Substitutions in an antibody Fv against the crAss001_48 related protein

Target, the crAss001_48 related protein from Limosilactobacillus oris: MSAKETVNDFIQGVKAGKYEVVASTVDTFSGQPEFTFTVNVKKDLELLERLEDEFNDLSEKRERLDRFMSKNVFAGLSQEERYAMFRQHDGMTDYMVALNKRIELIKKRSIQQF

Starting binder, numbered sequentially along each chain: VH: QVQLQESGPGLVKPSETLSLTCTVSGGSFFIIIYPWGWIRQPPGKGLEWIGSIYSDGITDYNPSLKSRVTISVDTSKNQFSLKMNSMTAADTAVYYCARLERKRLGDSDEYSRNLFAYWGQGTLVTVSS VL: QSALTQPPSVSGAPGQRVAISCTGSSAKIGPDYDVHWYQQLPRTAPKLLIYGNNQRASGVPDRFSGSQSGTSASLVITGLQPEDEADYFCQSSGYDIDDTVFGTGTKVTVL

Computed backbone of the complex, before any changes:
Amino acid sequence: MSAKETVNDFIQGVKAGKYEVVASTVDTFSGQPEFTFTVNVKKDLELLERLEDEFNDLSEKRERLDRFMSKNVFAGLSQEERYAMFRQHDGMTDYMVALNKRIELIKKRSIQQF
Amino acid sequence: QVQLQESGPGLVKPSETLSLTCTVSGGSFFIIIYPWGWIRQPPGKGLEWIGSIYSDGITDYNPSLKSRVTISVDTSKNQFSLKMNSMTAADTAVYYCARLERKRLGDSDEYSRNLFAYWGQGTLVTVSS
Amino acid sequence: QSALTQPPSVSGAPGQRVAISCTGSSAKIGPDYDVHWYQQLPRTAPKLLIYGNNQRASGVPDRFSGSQSGTSASLVITGLQPEDEADYFCQSSGYDIDDTVFGTGTKVTVL
Repeated sequence: MSAKETVNDFIQGVKAGKYEVVASTVDTFSGQPEFTFTVNVKKDLELLERLEDEFNDLSEKRERLDRFMSKNVFAGLSQEERYAMFRQHDGMTDYMVALNKRIELIKKRSIQQF
Repeated sequence: QVQLQESGPGLVKPSETLSLTCTVSGGSFFIIIYPWGWIRQPPGKGLEWIGSIYSDGITDYNPSLKSRVTISVDTSKNQFSLKMNSMTAADTAVYYCARLERKRLGDSDEYSRNLFAYWGQGTLVTVSS
Repeated sequence: QSALTQPPSVSGAPGQRVAISCTGSSAKIGPDYDVHWYQQLPRTAPKLLIYGNNQRASGVPDRFSGSQSGTSASLVITGLQPEDEADYFCQSSGYDIDDTVFGTGTKVTVL
């Protein structure tokens, strides 16, 4: 991608709301201005918000299930019901691990510099 | 790999409040997934459960200590804390933080009751004038 | 909240069998409770050894075994080794998290 194409992509991305500028700097040490713009990619921000909401909702439900599984009423359920709930709890944990990893990866890639 | 580390003063004066913090590390959100506990061991003696906490702040305490113990959690810092008021020489002990878990019983359809799967290294707290 | 009763000490020569009892009331050990066992080497934190009465934790040699019957539980070490010299604690656990109680502890000495 040529330098002209890169500048045009940045401008069009900011105008379309694809990029949110979060920092700008200028360096004139070389005798000409060098501009750096740090942006967040809006699509990734929207995805990040959805995944974080999903993670938090899942975490709350899992914790409520965890506390129920620590109650005497839980001990009175059939073995099949108890096992199903342990399997559900494990599945929710694995899901949270996967969601957290996706969130970390998106956070890492969502910051760009032009 | 999950690691737990207790931090706080090693010396506390009689009648003062002990404040300890356990930091959970390993790059993960484990503070949210599991309940956490504090256990103490007087020198040369057995283990005593102090209390436990869920990530939402719901707590359970040893009835014999409940009147002077507060456990709290800060999920944003991956930390949980113990405060114990009115310390006396009888409270001199090694204090451990630990993670509670239930574990599958082999290949069966059953899980264990709560156990302390991972422990910090412990911190000695001496109560002395 | 009463601690579970364990013998203060047991001893054996290398290669021998030792057993550690853990006893309580029916309200602390029985069909509705698990017994877990912890090994504490000198100047170290406890480490999970046996859980759910008889399941070995990861990395625990098969010379360690646990059992529960009635109001008593037992930890057995066969083929005793010098590195087994430690304190051993049982823990009773019910479904309620405040149903947690530790045993009085047993020092295992290798002669």

All structures and binding effects described here are computed predictions, not measurements.

1. Heavy Gly27, in CDR-H1, has no assignable contacts, because the starting design has no reliably modelled position on the target. How does heavy G27S rate as a modification to binding? Result: Neutral, most likely, in predicted binding. The placement stays uncertain, and the starting design remains the running best.

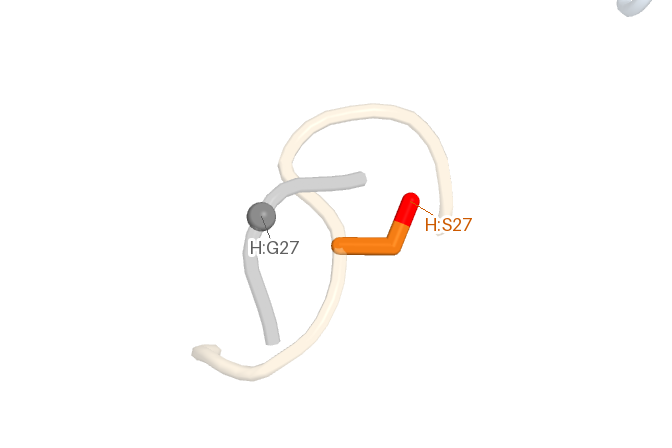
Heavy G27S, with no target residue near enough to draw; close-ups show old side chains in gray, new ones in orange and target residues in blue. In every panel, a dashed line is a polar contact in that particular model; a bond that most other predictions lack is treated as absent in the text.

2. Imagine a mutant differing only by heavy I33W, at a CDR-H1 isoleucine with unknown partners. How would its affinity compare? Result: Lower predicted affinity than the running best. Tryptophan may be too bulky, though no dependable pose confirms this.

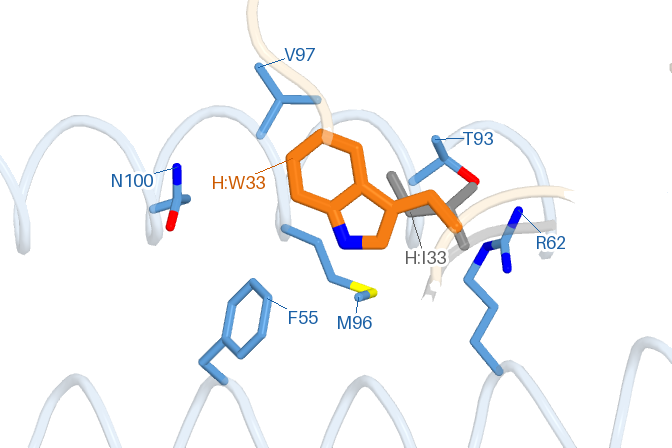
Heavy I33W with target Phe55, Arg62, Thr93, Met96, Val97 and Asn100.

3. Is binding lower or higher after heavy I33V, which shortens the same isoleucine? Result: Lower, as predicted. The pose is again uncertain, but losses with both a larger and a smaller residue suggest that size matters here.

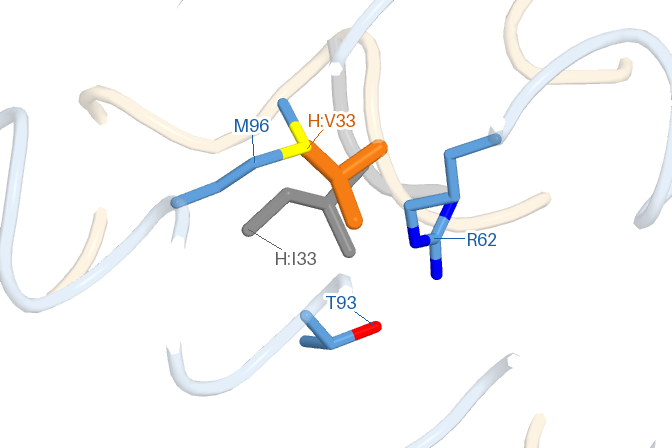
Heavy I33V with target Arg62, Thr93 and Met96.

4. Heavy D109Y replaces a CDR-H3 aspartate whose contacts are unclear. Is binding increased, decreased or unchanged? Result: Essentially unchanged in the prediction. Trading the charge for an aromatic ring does not settle the pose, and aspartate stays.

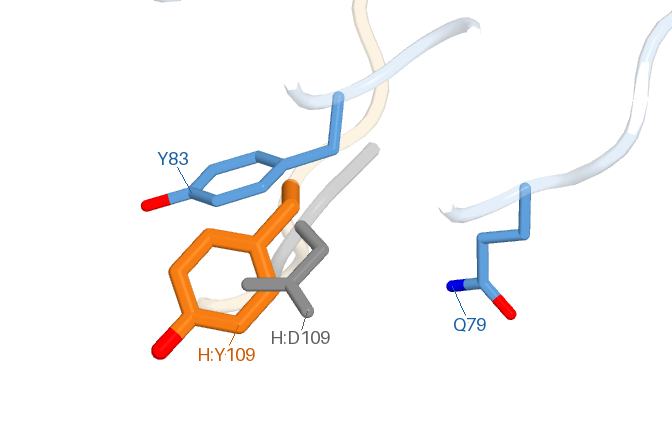
Heavy D109Y with target Gln79 and Tyr83.

5. Heavy Phe29, in CDR-H1, also lacks defined partners. How does heavy F29S rate as a modification? Result: Most likely neutral for predicted binding. A small polar side chain leaves the placement as doubtful as the ring does, and it is not kept.

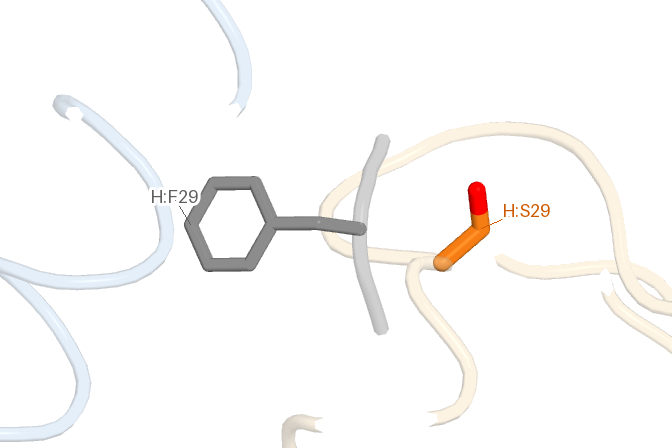
Heavy F29S, with no target residue near enough to draw.

6. Imagine changing only heavy Gly27, adding a negative charge through G27D. How would affinity compare? Result: Comparable predicted affinity. No clear binding mode emerges, so there are no contacts to interpret, and glycine stays.

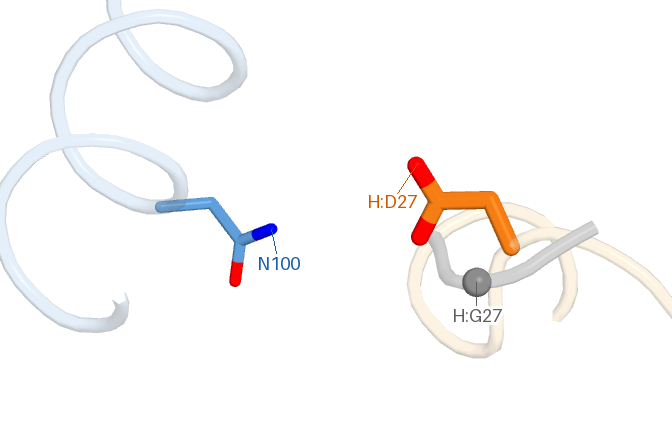
Heavy G27D with target Asn100.

7. Heavy Glu110 lies in CDR-H3, its partners undetermined. Is binding lower or higher after heavy E110G removes its side chain? Result: Neither; predicted binding is essentially the same. The pose remains unreliable, and the starting design is still the running best.

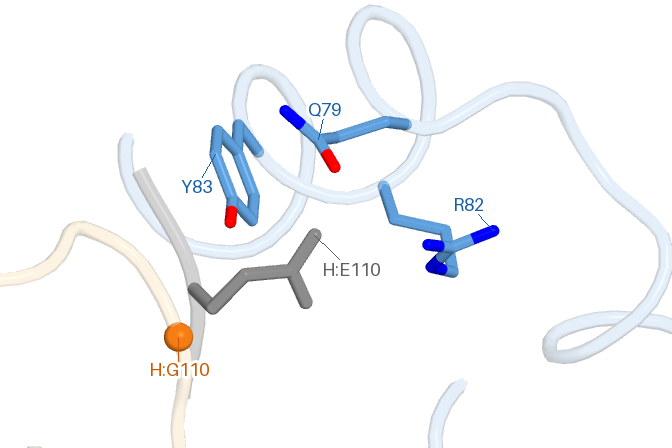
Heavy E110G with target Gln79, Arg82 and Tyr83.

8. Heavy F29L swaps the CDR-H1 phenylalanine for a branched aliphatic residue. Is binding increased, decreased or unchanged? Result: Increased, by prediction, and this mutant becomes the running best. The binder now has a well-defined pose, with heavy Leu29 against target Phe55, Val97 and Asn100. Leucine probably fits this largely nonpolar helical surface better than a rigid ring, while supplying hydrophobic contact that serine cannot.

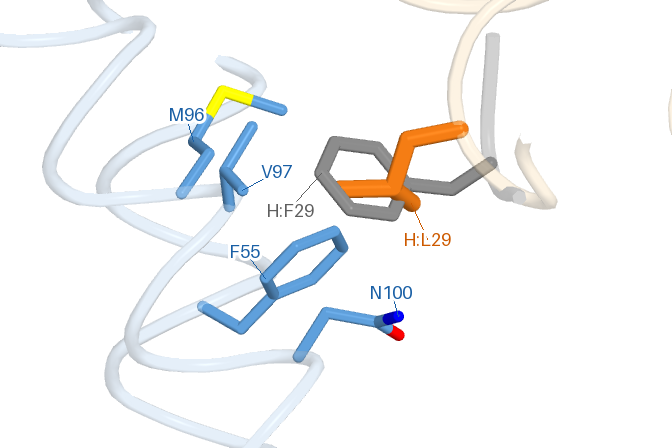
Heavy F29L with target Phe55, Met96, Val97 and Asn100.

9. Heavy Ile33 now rests against target Arg62 and Thr93, with a backbone hydrogen bond to that arginine. How does heavy I33K rate as a modification? Result: Harmful, most likely, to predicted binding. The pose becomes uncertain. A positive charge is plausibly unwelcome between target Arg62 and the nonpolar Met96 and Val97.

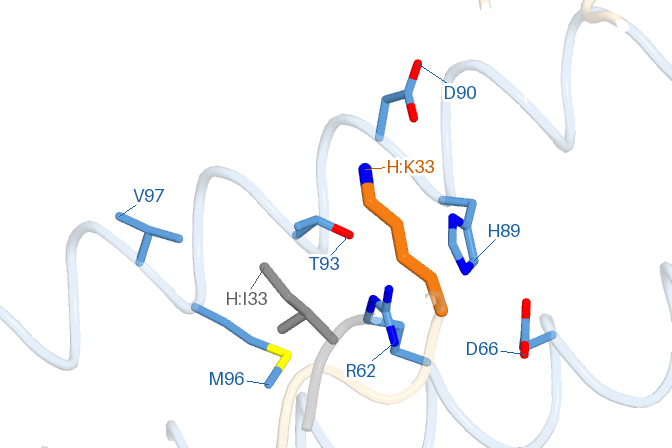
Heavy I33K overlaid on the earlier pose, with target residues including Arg62, Thr93, Met96 and Val97.

10. Imagine instead that this isoleucine, beside target Arg62 and Thr93, becomes its isomer through heavy I33L. How would affinity compare? Result: Roughly unchanged, as computed, so isoleucine stays. Leucine preserves the contacts and also reaches target Met96. Taken with tryptophan, valine and lysine, this suggests a preference for a nonpolar side chain of isoleucine's size.

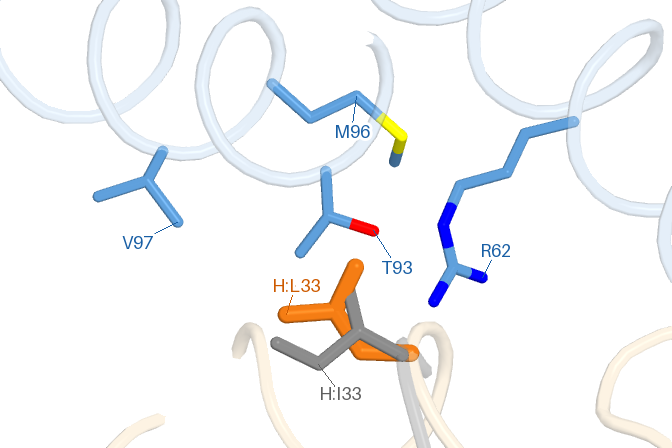
Heavy I33L with target Arg62, Thr93, Met96 and Val97.

11. In the running best, heavy Glu110 touches and hydrogen-bonds to target Gln79 and forms a salt bridge with target Arg82. Is binding lower or higher after heavy E110V? Result: Lower in the prediction, and the placement is no longer trustworthy. Valine cannot make those polar interactions, a likely cost. Glycine cannot either, but its neutral result comes from a design with no settled pose to lose.

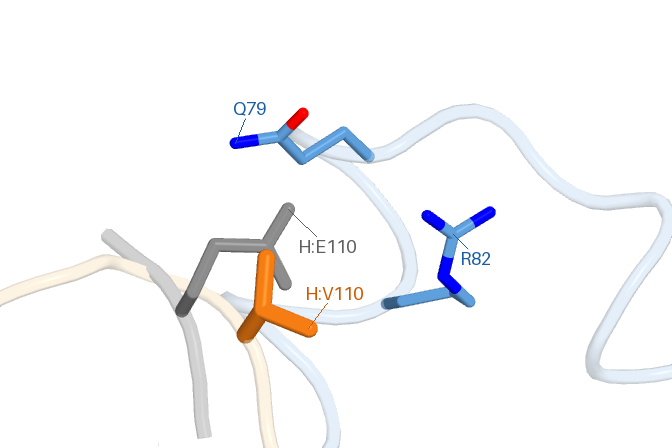
Heavy E110V with target Gln79 and Arg82.

12. Heavy Asp56, in CDR-H2, lies against target Glu63 and forms a salt bridge with target Arg67. Does heavy D56E leave binding increased, decreased or unchanged? Result: About unchanged, as modelled, and aspartate stays. The longer glutamate loses the salt bridge and brings its charge near target Glu63, but gains a backbone hydrogen bond to that residue, which may compensate.

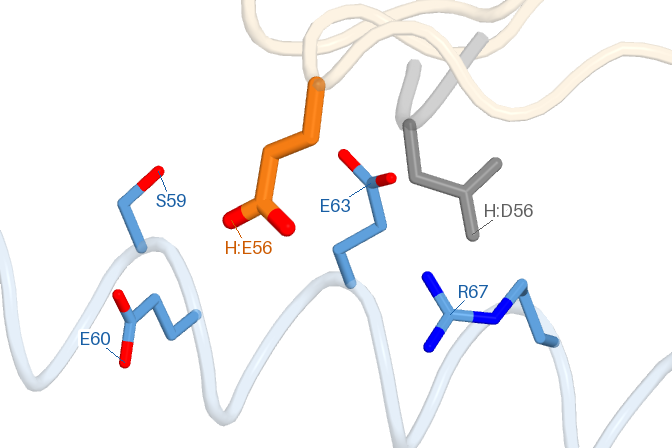
Heavy D56E with target Ser59, Glu60, Glu63 and Arg67.

13. Light Asp96, in CDR-L3, only grazes target Ser70. How does light D96T rate as a modification? Result: Very harmful, most likely: predicted binding falls sharply and the pose becomes unreliable. So faint a contact does not explain the loss. The aspartate might instead support the shape of its loop.

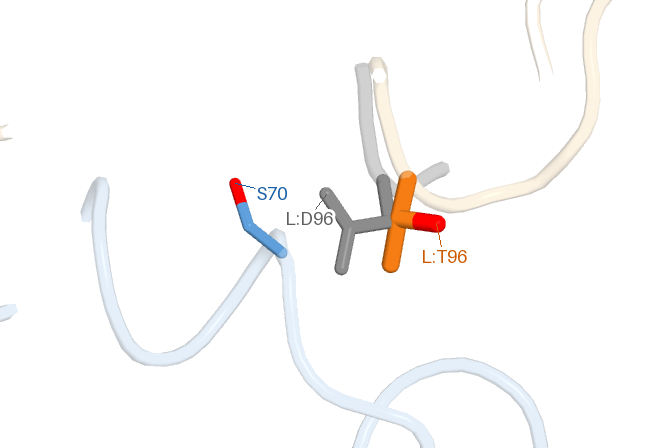
Light D96T overlaid on the earlier pose, with target Ser70.

14. Heavy Tyr111, in CDR-H3, nestles against target Tyr83 and Phe86 and hydrogen-bonds to target Asp90. Imagine a mutant differing only by heavy Y111N. How would its affinity compare? Result: Far lower predicted affinity, with no dependable placement. Asparagine is probably too short to span these partners, and it has no ring to lay against the aromatic ones.

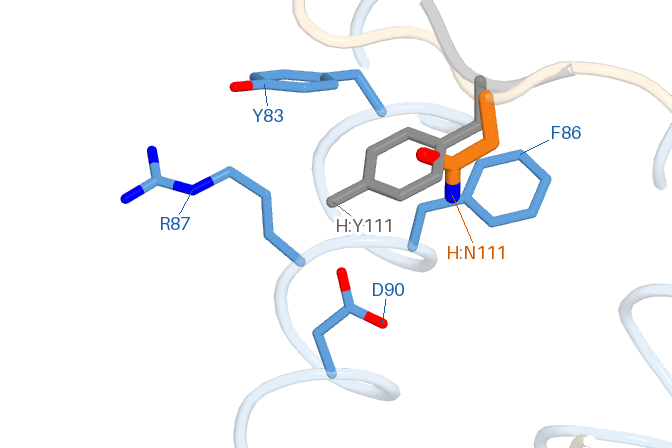
Heavy Y111N overlaid on the earlier pose, with target Tyr83, Phe86, Arg87 and Asp90.

15. Heavy Ile32, in CDR-H1, makes only glancing contact with target Ser59, Arg62 and Met96. Is binding lower or higher after heavy I32K? Result: Much higher, by prediction, and the substitution joins heavy F29L in the running best. Heavy Lys32 lies along target Phe55, hydrogen-bonds to target Asn56 and makes a backbone hydrogen bond to target Ser59. Heavy Ile33 shifts its packing from target Arg62 and Thr93 to Phe55, Met96 and Val97, while heavy Leu29 leaves target Val97. Lysine's hydrocarbon stem and polar tip seem suited to the rim of this hydrophobic patch, and the neighbour's repacking may add to the gain.

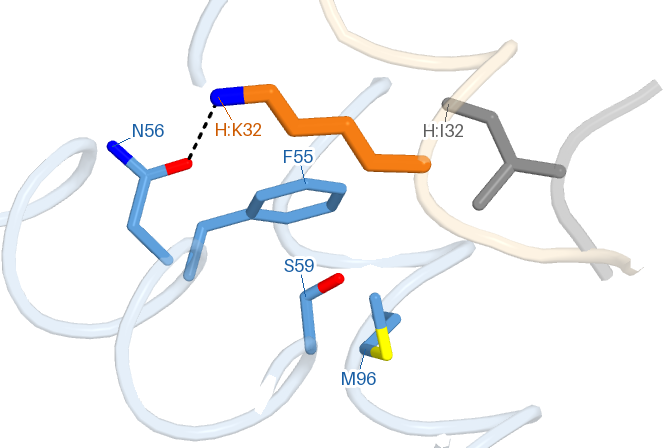
Heavy I32K with target Phe55, Asn56, Ser59 and Met96.

16. Heavy Gly27 now brushes target Asn100 and Glu104. Does heavy G27R leave binding increased, decreased or unchanged? Result: Greatly decreased in the prediction. Arginine finds no lasting partner. Heavy Tyr34 loses its packing against target Thr93 and heavy Tyr54 its hydrogen bond to target Asp66, although heavy Asp56 gains contact with target Glu63. The long side chain may displace the binder. The smaller serine and aspartate are neutral here, but are tried only in the starting design.

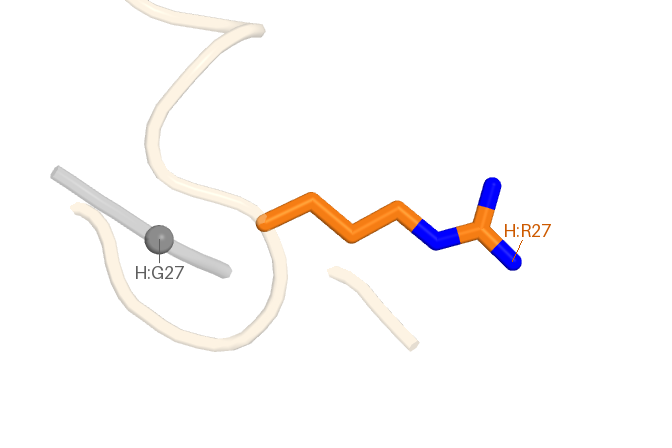
Heavy G27R, with no target residue near enough to draw.

17. Light Tyr95, in CDR-L3, sits against target Ser70, Phe74 and Ala75. How does light Y95L rate as a modification? Result: Beneficial, most likely, for predicted binding, and it enters the running best. Leucine keeps target Ser70 and Ala75, trades Phe74 for Lys71 and Asn72, and adds a backbone hydrogen bond to Ser70. Elsewhere, heavy Arg102 loses its packing against target Phe86. The smaller side chain probably lets the loop settle closer to the turn between target helices.

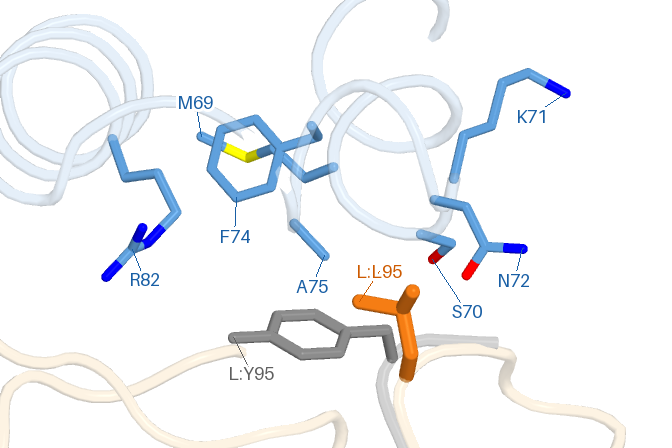
Light Y95L with target residues including Ser70, Lys71, Asn72, Phe74 and Ala75.

The overall best design carries heavy F29L, heavy I32K and light Y95L. It has a confidently modelled interface and is predicted to bind far better than the start.

Final binder: VH: QVQLQESGPGLVKPSETLSLTCTVSGGSLFIKIYPWGWIRQPPGKGLEWIGSIYSDGITDYNPSLKSRVTISVDTSKNQFSLKMNSMTAADTAVYYCARLERKRLGDSDEYSRNLFAYWGQGTLVTVSS VL: QSALTQPPSVSGAPGQRVAISCTGSSAKIGPDYDVHWYQQLPRTAPKLLIYGNNQRASGVPDRFSGSQSGTSASLVITGLQPEDEADYFCQSSGLDIDDTVFGTGTKVTVL

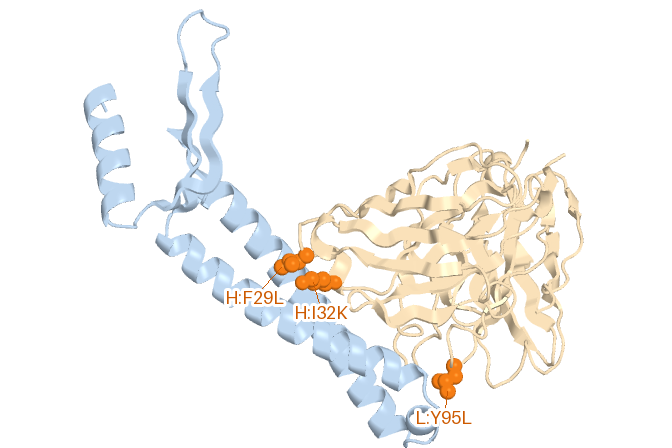
The final complex, with the target in pale blue, the binder in pale orange and the substituted side chains as orange spheres.

What does this target want from a binder? At the patch formed by target Phe55, Met96 and Val97, the predictions favor medium-sized aliphatic side chains: leucine at heavy 29 and isoleucine or leucine at heavy 33. Lysine at heavy 32 links that patch to its polar rim at target Asn56. They also favor tyrosine at heavy 111, against target Tyr83, Phe86 and Asp90, and leucine at light 95, by target Ser70 to Ala75. Between these sites the modelled interface pairs charges, heavy Asp56 with target Arg67 and heavy Arg102 with target Asp66, although glutamate serves about as well at heavy 56 and heavy 102 is untested.

The predictions argue against tryptophan, valine or lysine at heavy 33, arginine at heavy 27, valine at heavy 110 and asparagine at heavy 111. They also favor aspartate over threonine at light 96, a reminder that a residue with little target contact is not necessarily free to change.